# Shaping a nanobody against an archaeal SCP2 domain

Our target was an SCP2 domain-containing protein, possibly a single domain of it, from unclassified Theionarchaea. The site was largely helical and rich in hydrophobic side chains.

Target sequence: MTAEDVYKFLQMIVQQGNKKEDALKIMEEWVGPYHGKVLQVETDGKFYYVIITKKGAKAKEGEYPSPDIIFRAPSDLLMQIFTGRADPIEAIKKWEMVVVGNGHEMVPMNQMIMAIMMGL

Starting nanobody: EVQLLESGGGEVQPGGSLRLSCAASGFTLDDSMVSWYRQAPGKQREWVSTILPGDLKGYAESVKGRFTISRDNAKNTLYLQMSSLRAEDTAVYYCAKLDKFNLFGGEPEYSWGQGTLVTVKP

Predicted structure:
Amino acid sequence: MTAEDVYKFLQMIVQQGNKKEDALKIMEEWVGPYHGKVLQVETDGKFYYVIITKKGAKAKEGEYPSPDIIFRAPSDLLMQIFTGRADPIEAIKKWEMVVVGNGHEMVPMNQMIMAIMMGL
Amino acid sequence: EVQLLESGGGEVQPGGSLRLSCAASGFTLDDSMVSWYRQAPGKQREWVSTILPGDLKGYAESVKGRFTISRDNAKNTLYLQMSSLRAEDTAVYYCAKLDKFNLFGGEPEYSWGQGTLVTVKP
């Protein structure tokens, strides 16, 4: 899978998340008192980000100045991780993936992705 | 209750084609991540293809260009169109729905079908 496939995945997450009541509630609670939350993805020399606000989310190309979470890994590995086919902890241990962010940001991000992908 | 039933397996010559079906119940395919996996005798189960909400599709490198995943939302049925079949494609093919996934190191949980055998004869 390619960097464009990663971007298409991020676009799908945003599109589906903006339509699902439980995903929108997770986004609203995650954003809380802040203006928004930003997930930065760095893959195969490409840069993408998702910006989440209380009104929903958008996926864009490029770098965001101070993202809340950064995922950096090869595109094939990222797609394996996001689809449950690879263990992110093993990837981090092997220095194949770098994740930067607070642990409390990881929880709502995971809940949002789960709500979208599992039809909840 | 989630149920998955594969069909369409059989014997085929190298270079042949076969279409697998997976009838799903207890959930809506259009809203879910669903996949095909395969397991050859004595080997670990391996990922073949996935379709995500919004029709984003992924393929293992070994099948890219030869296999096509699709779904019919009216029939709640997942398909795998296989072409240019090779001896190494011989396996039991399973459809799978991801039920639970956690980035914090939990094992993913899947609902599995019973499988359908594809044999590519030499």

Every structure and binding outcome here was computed rather than measured. Residues are numbered sequentially along each chain, not by an antibody scheme. Each mutant was built on, and compared with, the best nanobody so far, which we'll call the working design.

## Leu103 to Asn, Tyr110 to Leu

We began in CDR3, where Leu103 lay against target Asn110, and the nanobody's Tyr110 hydrogen-bonded to the backbone of target Gly84. With both substitutions in place, predicted binding was weaker. Asn103 still bonded to target Asn110 but no longer packed there, and Leu110 found no steady partner. Either loss could have mattered.

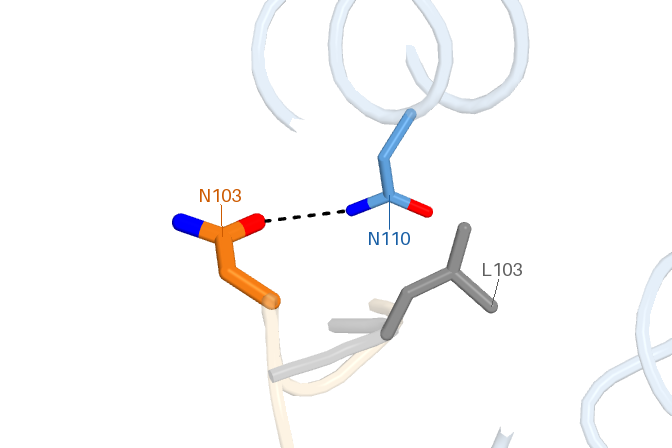
Leu103 to Asn beside target Asn110, with the old side chain gray, the new one orange and the target blue. These views use one predicted model apiece and draw its polar contacts as dashes; the text goes by what most predictions agree on, which may be fewer bonds.

## Leu56 to Arg, Asp99 to Lys

Leu56, in CDR2, rested on target Lys8 and Phe9, while CDR3's Asp99 grazed target Met118. The computed outcome was negative for binding. Arg56 left the phenylalanine and sat close to the lysine, suggesting repulsion, though the charge reversal at 99 may have contributed.

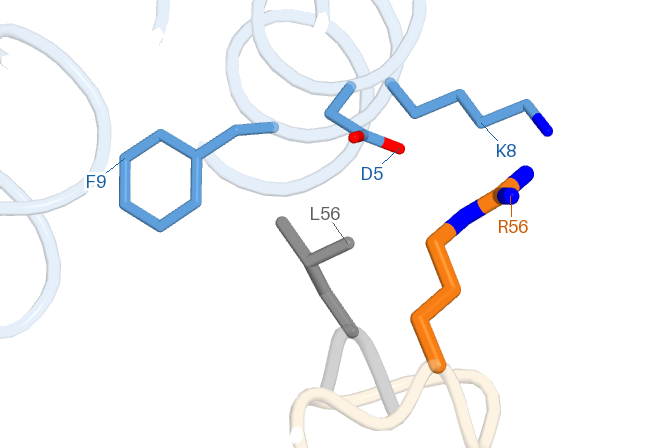
Leu56 to Arg near target Asp5, Lys8 and Phe9.

## Phe101 to Leu, Pro108 to Ala

In CDR3, Phe101 touched target Ile81, Phe82, Gly84, Ile113 and Met114, and Pro108 touched that same glycine. The predicted effect on binding was positive, and this became the working design.

Leu101 kept target Phe82, Ile113 and Met114 and added a backbone hydrogen bond to Asn110, while Ala108 kept the glycine. Over in CDR1, Thr28 and Ser32 gained hydrogen bonds to target Gly119, and Asp31 a salt bridge to target Lys20. Perhaps the smaller pair let the whole nanobody settle better.

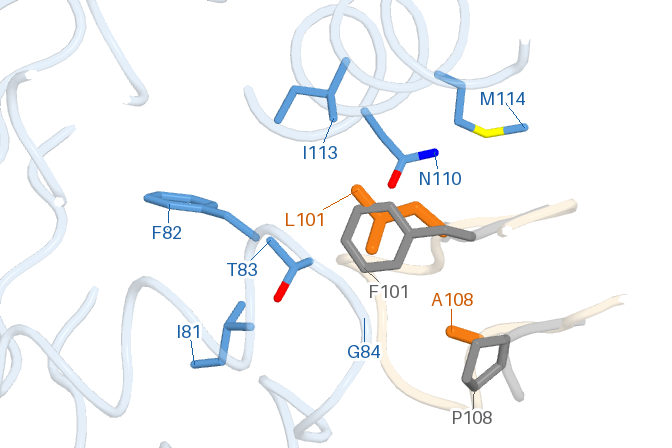
Phe101 to Leu and Pro108 to Ala near target Phe82, Gly84 and Ile113.

## Thr28 to Gly, Leu103 to Phe

Thr28 bonded backbone to backbone with target Gly119, and Leu103 met target Asn110. No effect on affinity was expected. Gly28 kept its bond, and Phe103 spread onto target Ile81, Pro88, Met106, Met109 and Ile113. Losses elsewhere, including Asp31's salt bridge, may have offset that.

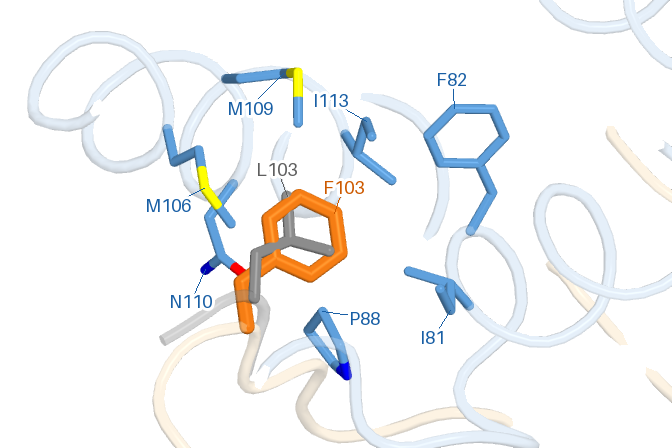
Leu103 to Phe among target Ile81, Pro88 and Met109.

## Lys97 to Val, Gly106 to Gln

Both CDR3 residues made hydrogen bonds: Lys97 to the backbone of target Met118, and Gly106, through its own backbone, to target Asp87. With these substitutions, modelled binding was weaker. Neither replacement held a steady contact, and Asp31's salt bridge disappeared, so lost polar links were the likely cost.

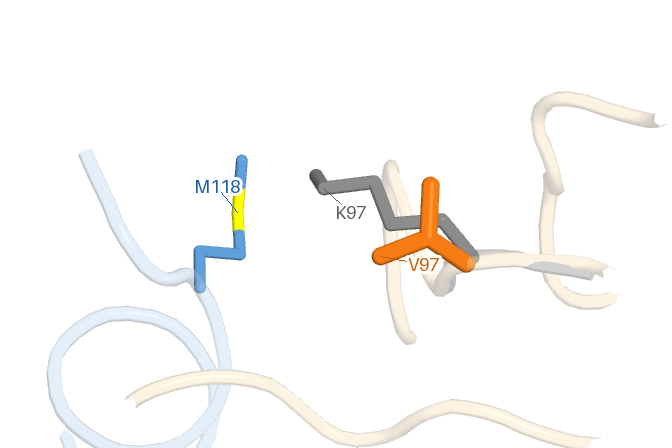
Lys97 to Val beside target Met118.

## Leu103 to Phe, Phe104 to Leu

These neighbours shared target Asn110, and Phe104 also covered target Met106 and Val107. Against the working design, the computed outcome was flat. Phe103 added target Ile81, Phe82 and Met109, while Leu104 retained only the valine, plausibly an even trade.

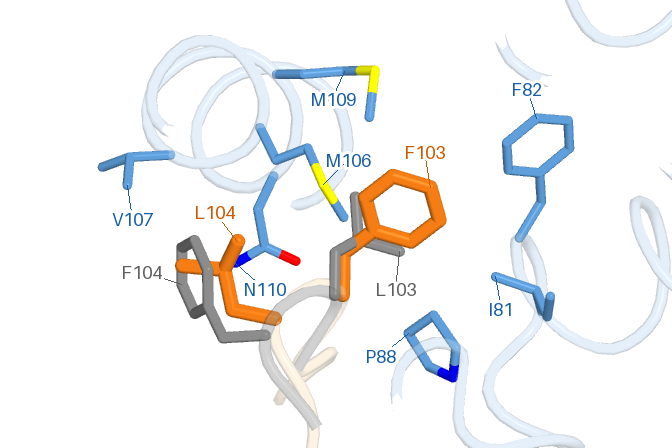
Leu103 to Phe and Phe104 to Leu near target Ile81, Val107 and Asn110.

## Leu56 to Trp, Leu103 to Trp

Leu56 sat on target Lys8 and Phe9, and Leu103 on target Asn110. The predicted effect was neutral. Both tryptophans reached further, Trp56 to target Met1 and Met79 and Trp103 across the patch around target Ile81. But CDR1 lost its salt bridge and some hydrogen bonds, possibly cancelling the extra packing.

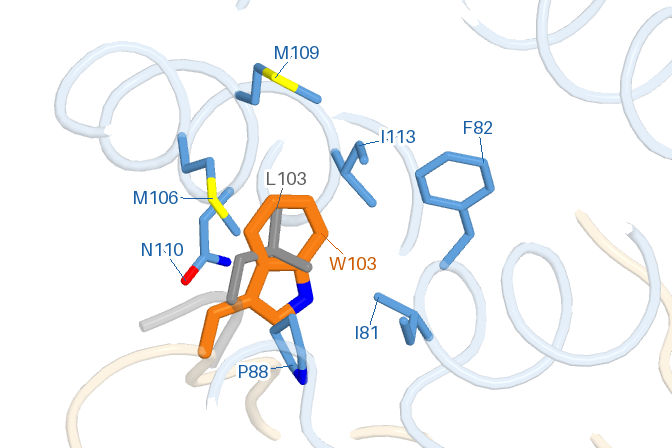
Leu103 to Trp among target Ile81, Pro88 and Ile113.

## Gly58 to Leu, Phe104 to Leu

Gly58, in CDR2, scarcely reached target Met1, and Phe104 contacted target Met106, Val107 and Asn110. The expected effect on affinity was beneficial, and both substitutions joined the working design.

Leu58 nestled against target Met1 and Met79. Leu104 held target Met106 and Val107, although Leu101 let go of target Ile113 and Met114. Giving the methionines a hydrophobic partner is an appealing explanation, but neither substitution was tested alone.

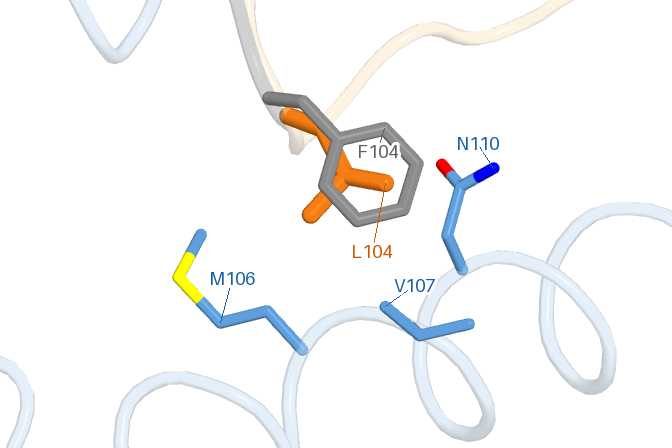
Phe104 to Leu beside target Met106, Val107 and Asn110.

## Met33 to Leu, Pro53 to Asn

CDR1's Met33 touched target Thr83 and Met117, pairing backbones with the latter. CDR2's Pro53 leaned on target Met12 and Gln16. With both replaced, predicted binding was weaker. Leu33 lost target Met117, and Asn53 exchanged target Met12 for a bond to the backbone of target Ile116, probably poor compensation for the methionine contacts.

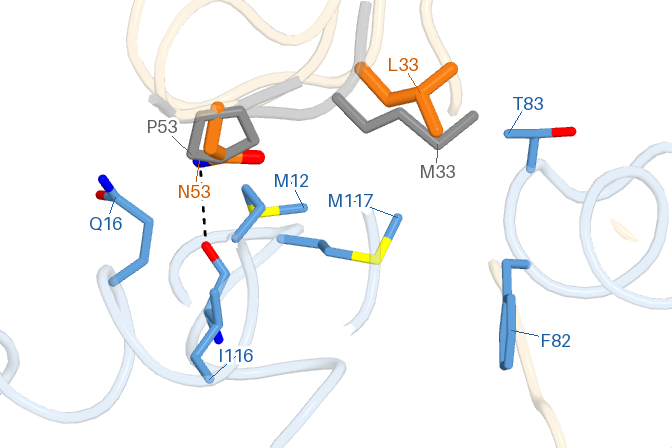
Pro53 to Asn and Met33 to Leu near target Met12, Ile116 and Met117.

## Met33 to Gln, Leu103 to Phe

Met33 lay against target Thr83 and Met117, and Leu103 now met target Ile81 and Asn110. The computed comparison came out level. Gln33 preserved the backbone pairing and bonded to target Thr83, which may explain why it was tolerated. Phe103 again covered more surface without a net gain.

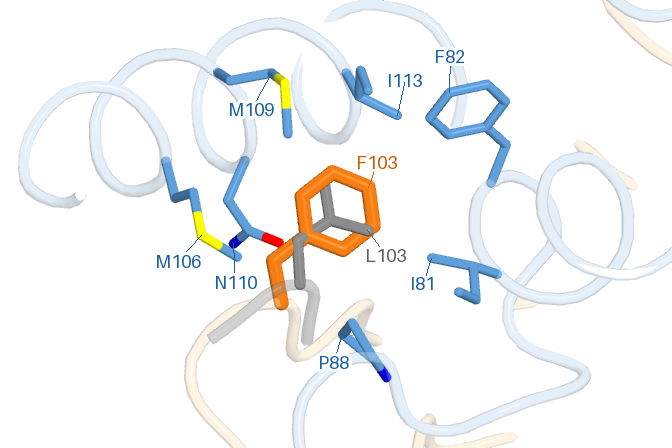
Leu103 to Phe among target Phe82, Pro88 and Met109.

## Ser32 to Phe, Gly54 to Phe

Ser32 only brushed target Met117 through Gly119, and CDR2's Gly54 skimmed target Gln16. The predicted effect was strongly negative. Both rings found partners, Phe32 on target Met118 and Gly119 and Phe54 on target Met12, Gln15 and Gln16. Yet Met33's backbone bond broke, suggesting that the bulk displaced CDR1.

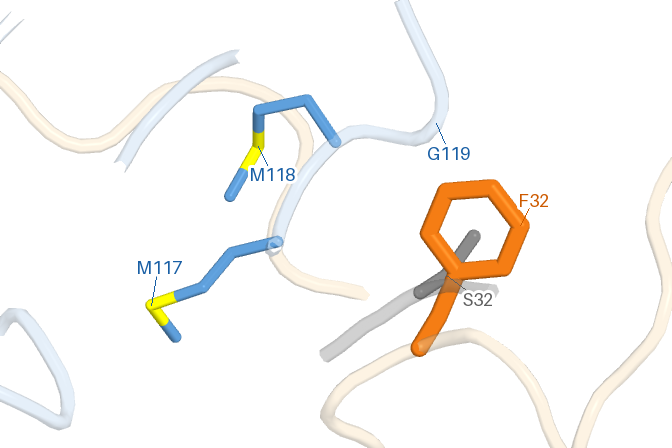
Ser32 to Phe beside target Met117, Met118 and Gly119.

## Gly105 to Thr, Glu107 to Arg

In CDR3, Gly105 hovered near target Asp87, Pro88 and Ile89, and Glu107 had no steady partner. No change in affinity was expected. Thr105 made only glancing contact and Arg107 none that lasted, so both positions seemed peripheral.

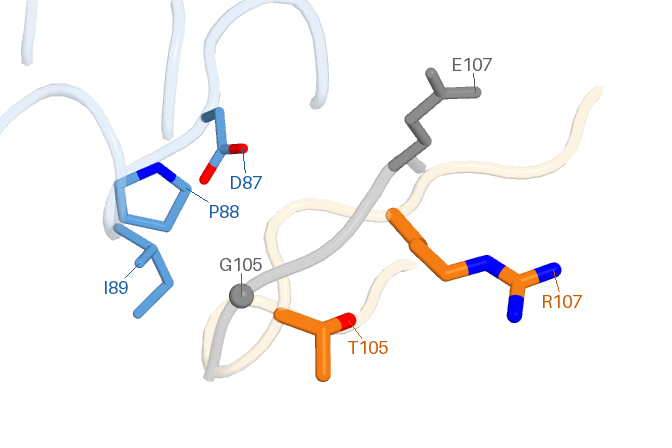
Gly105 to Thr and Glu107 to Arg, with target Asp87, Pro88 and Ile89.

## Leu52 to Glu, Asn102 to Leu

CDR2's Leu52 pressed against target Phe9 and Met12, while CDR3's Asn102 lightly touched target Pro88 and Asn110. With this pair in place, modelled binding was far weaker. Glu52 lost the phenylalanine, and Leu102 stayed marginal. The likeliest penalty was a charge placed against hydrophobic surface.

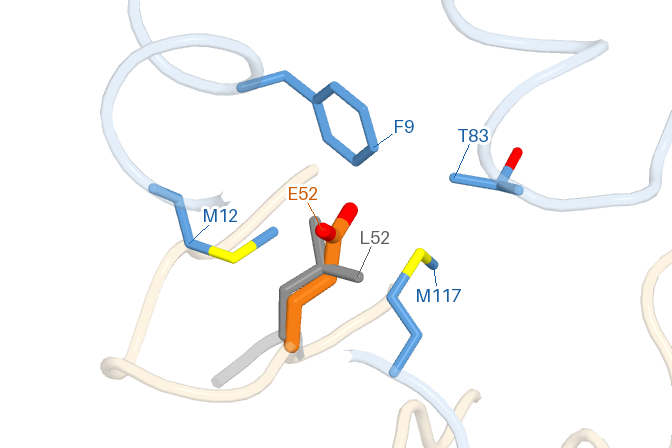
Leu52 to Glu near target Phe9 and Met12.

## Pro53 to Trp, Leu104 to Phe

Pro53 contacted target Met12 and Gln16, and Leu104 target Met106 and Val107. The computed outcome was sharply negative. Trp53 added target Ile13 and Met117, and Phe104 shifted toward target Met109 and Asn110. However, Asp31 and Met33 lost their backbone bonds, as though the larger rings had wedged CDR1 away.

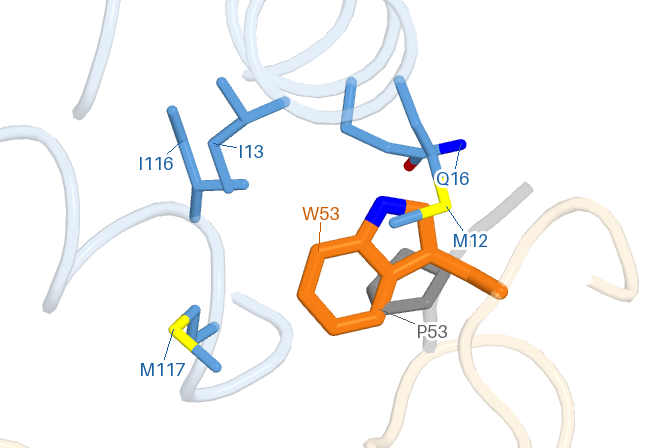
Pro53 to Trp among target Met12, Ile13, Gln16 and Met117.

## Phe27 to Gln, Asp31 to Trp

In CDR1, Phe27 just reached target Gly119, while Asp31 bonded to that glycine and paired with target Lys20. The predicted effect was negative. Trp31 kept the backbone bond but replaced the salt bridge with packing, probably a poor exchange. Gln27 had no steady contact and may also have unsettled the loop.

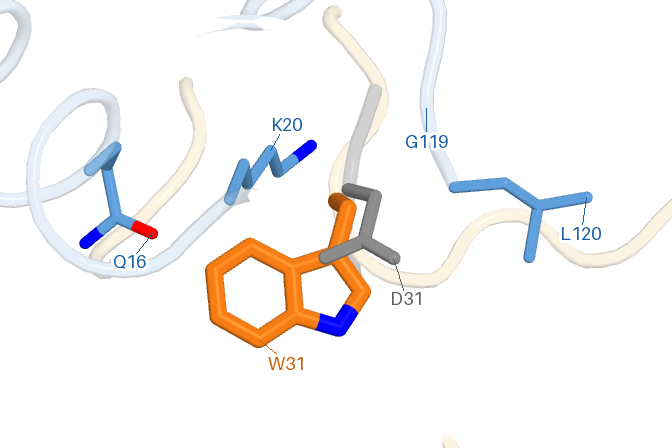
Asp31 to Trp near target Lys20 and Gly119.

## Met33 to Tyr, Pro53 to Leu

Met33 engaged target Thr83 and Met117, and Pro53 target Met12 and Gln16. The expected effect on affinity was severely detrimental. Tyr33 lost the threonine, Leu53 traded target Met12 for Ile116, and the backbone bonds at nanobody positions 31 and 33 vanished. Crowding was again a plausible cause.

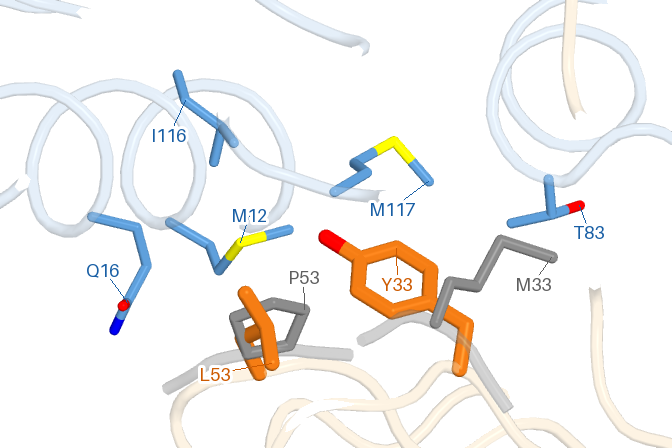
Pro53 to Leu and Met33 to Tyr near target Met12, Thr83 and Met117.

## Leu104 to Ile, Gly105 to Thr

Leu104 covered target Met106 and Val107, and Gly105 skirted target Asp87 through Ile89. With both changed, predicted binding was about the same. The new residues kept those partners, consistent with a conservative change beside a peripheral one.

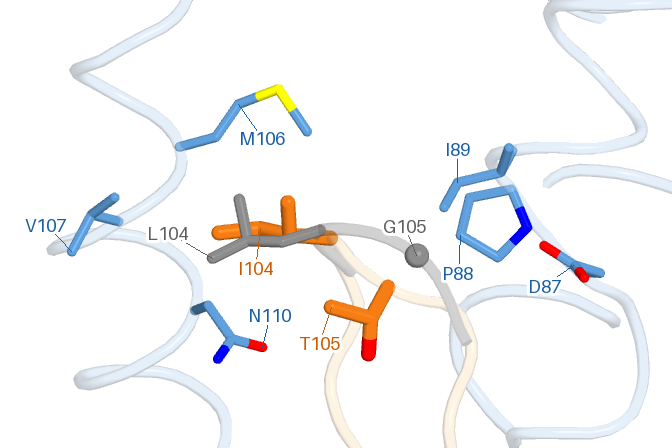
Leu104 to Ile and Gly105 to Thr near target Asp87, Met106 and Val107.

## Asp99 to Leu, Leu104 to Ile

Asp99 hardly touched target Met118, and Leu104 rested on target Met106 and Val107. The computed outcome was strongly negative. Ile104 added target Asn110, but Asp31 and Met33 lost their backbone bonds, and Leu56 left target Phe9. Since Ile104 had been tolerated before, suspicion fell on Leu99, although its own faint contact didn't explain the result.

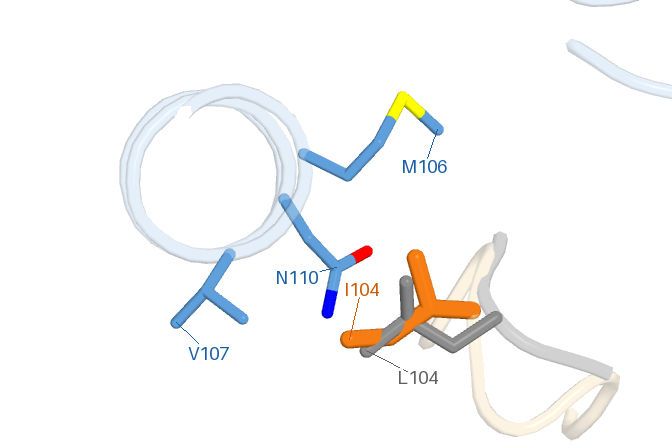
Leu104 to Ile beside target Met106, Val107 and Asn110.

## What this target wants from a binder

The best design combined Phe101 to Leu and Pro108 to Ala with Gly58 to Leu and Phe104 to Leu. Its predicted binding was far better than the starting nanobody's, with a confidently modelled interface.

Final nanobody: EVQLLESGGGEVQPGGSLRLSCAASGFTLDDSMVSWYRQAPGKQREWVSTILPGDLKLYAESVKGRFTISRDNAKNTLYLQMSSLRAEDTAVYYCAKLDKLNLLGGEAEYSWGQGTLVTVKP

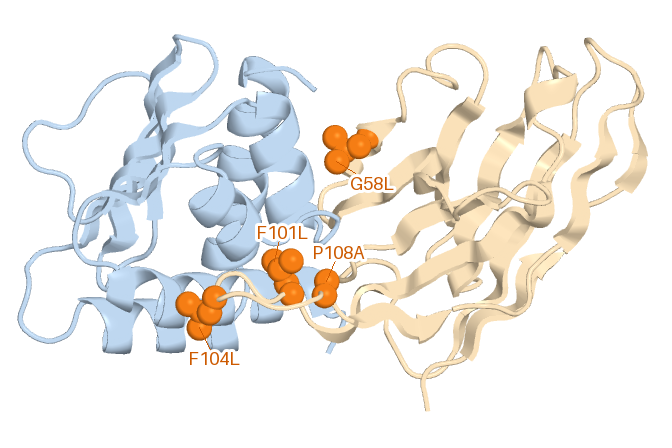
The final complex, with the target pale blue, the nanobody pale orange and the substituted side chains as orange spheres.

So what did the predictions favor? First, moderately sized hydrophobic side chains. Nanobody leucines 52, 56 and 58, with Pro53, covered target Met1, Phe9, Met12 and Met79, while leucines 101, 103 and 104 covered target Ile81, Phe82, Met106 and Val107.

Second, they favored intact polar anchors: Asp31 paired with target Lys20, the backbones of Asp31 and Met33 bonded to target Gly119 and Met117, and hydrogen bonds from the nanobody's Lys97, Gly106 and Tyr110.

Bearing in mind that substitutions came in pairs, the predictions argued against added bulk at nanobody positions 32, 33, 53 and 54, charge at 52 or 56, and replacing Asp99. Mutants with larger rings at 103 touched more of the target without improving predicted binding, so extra contact alone was a poor guide.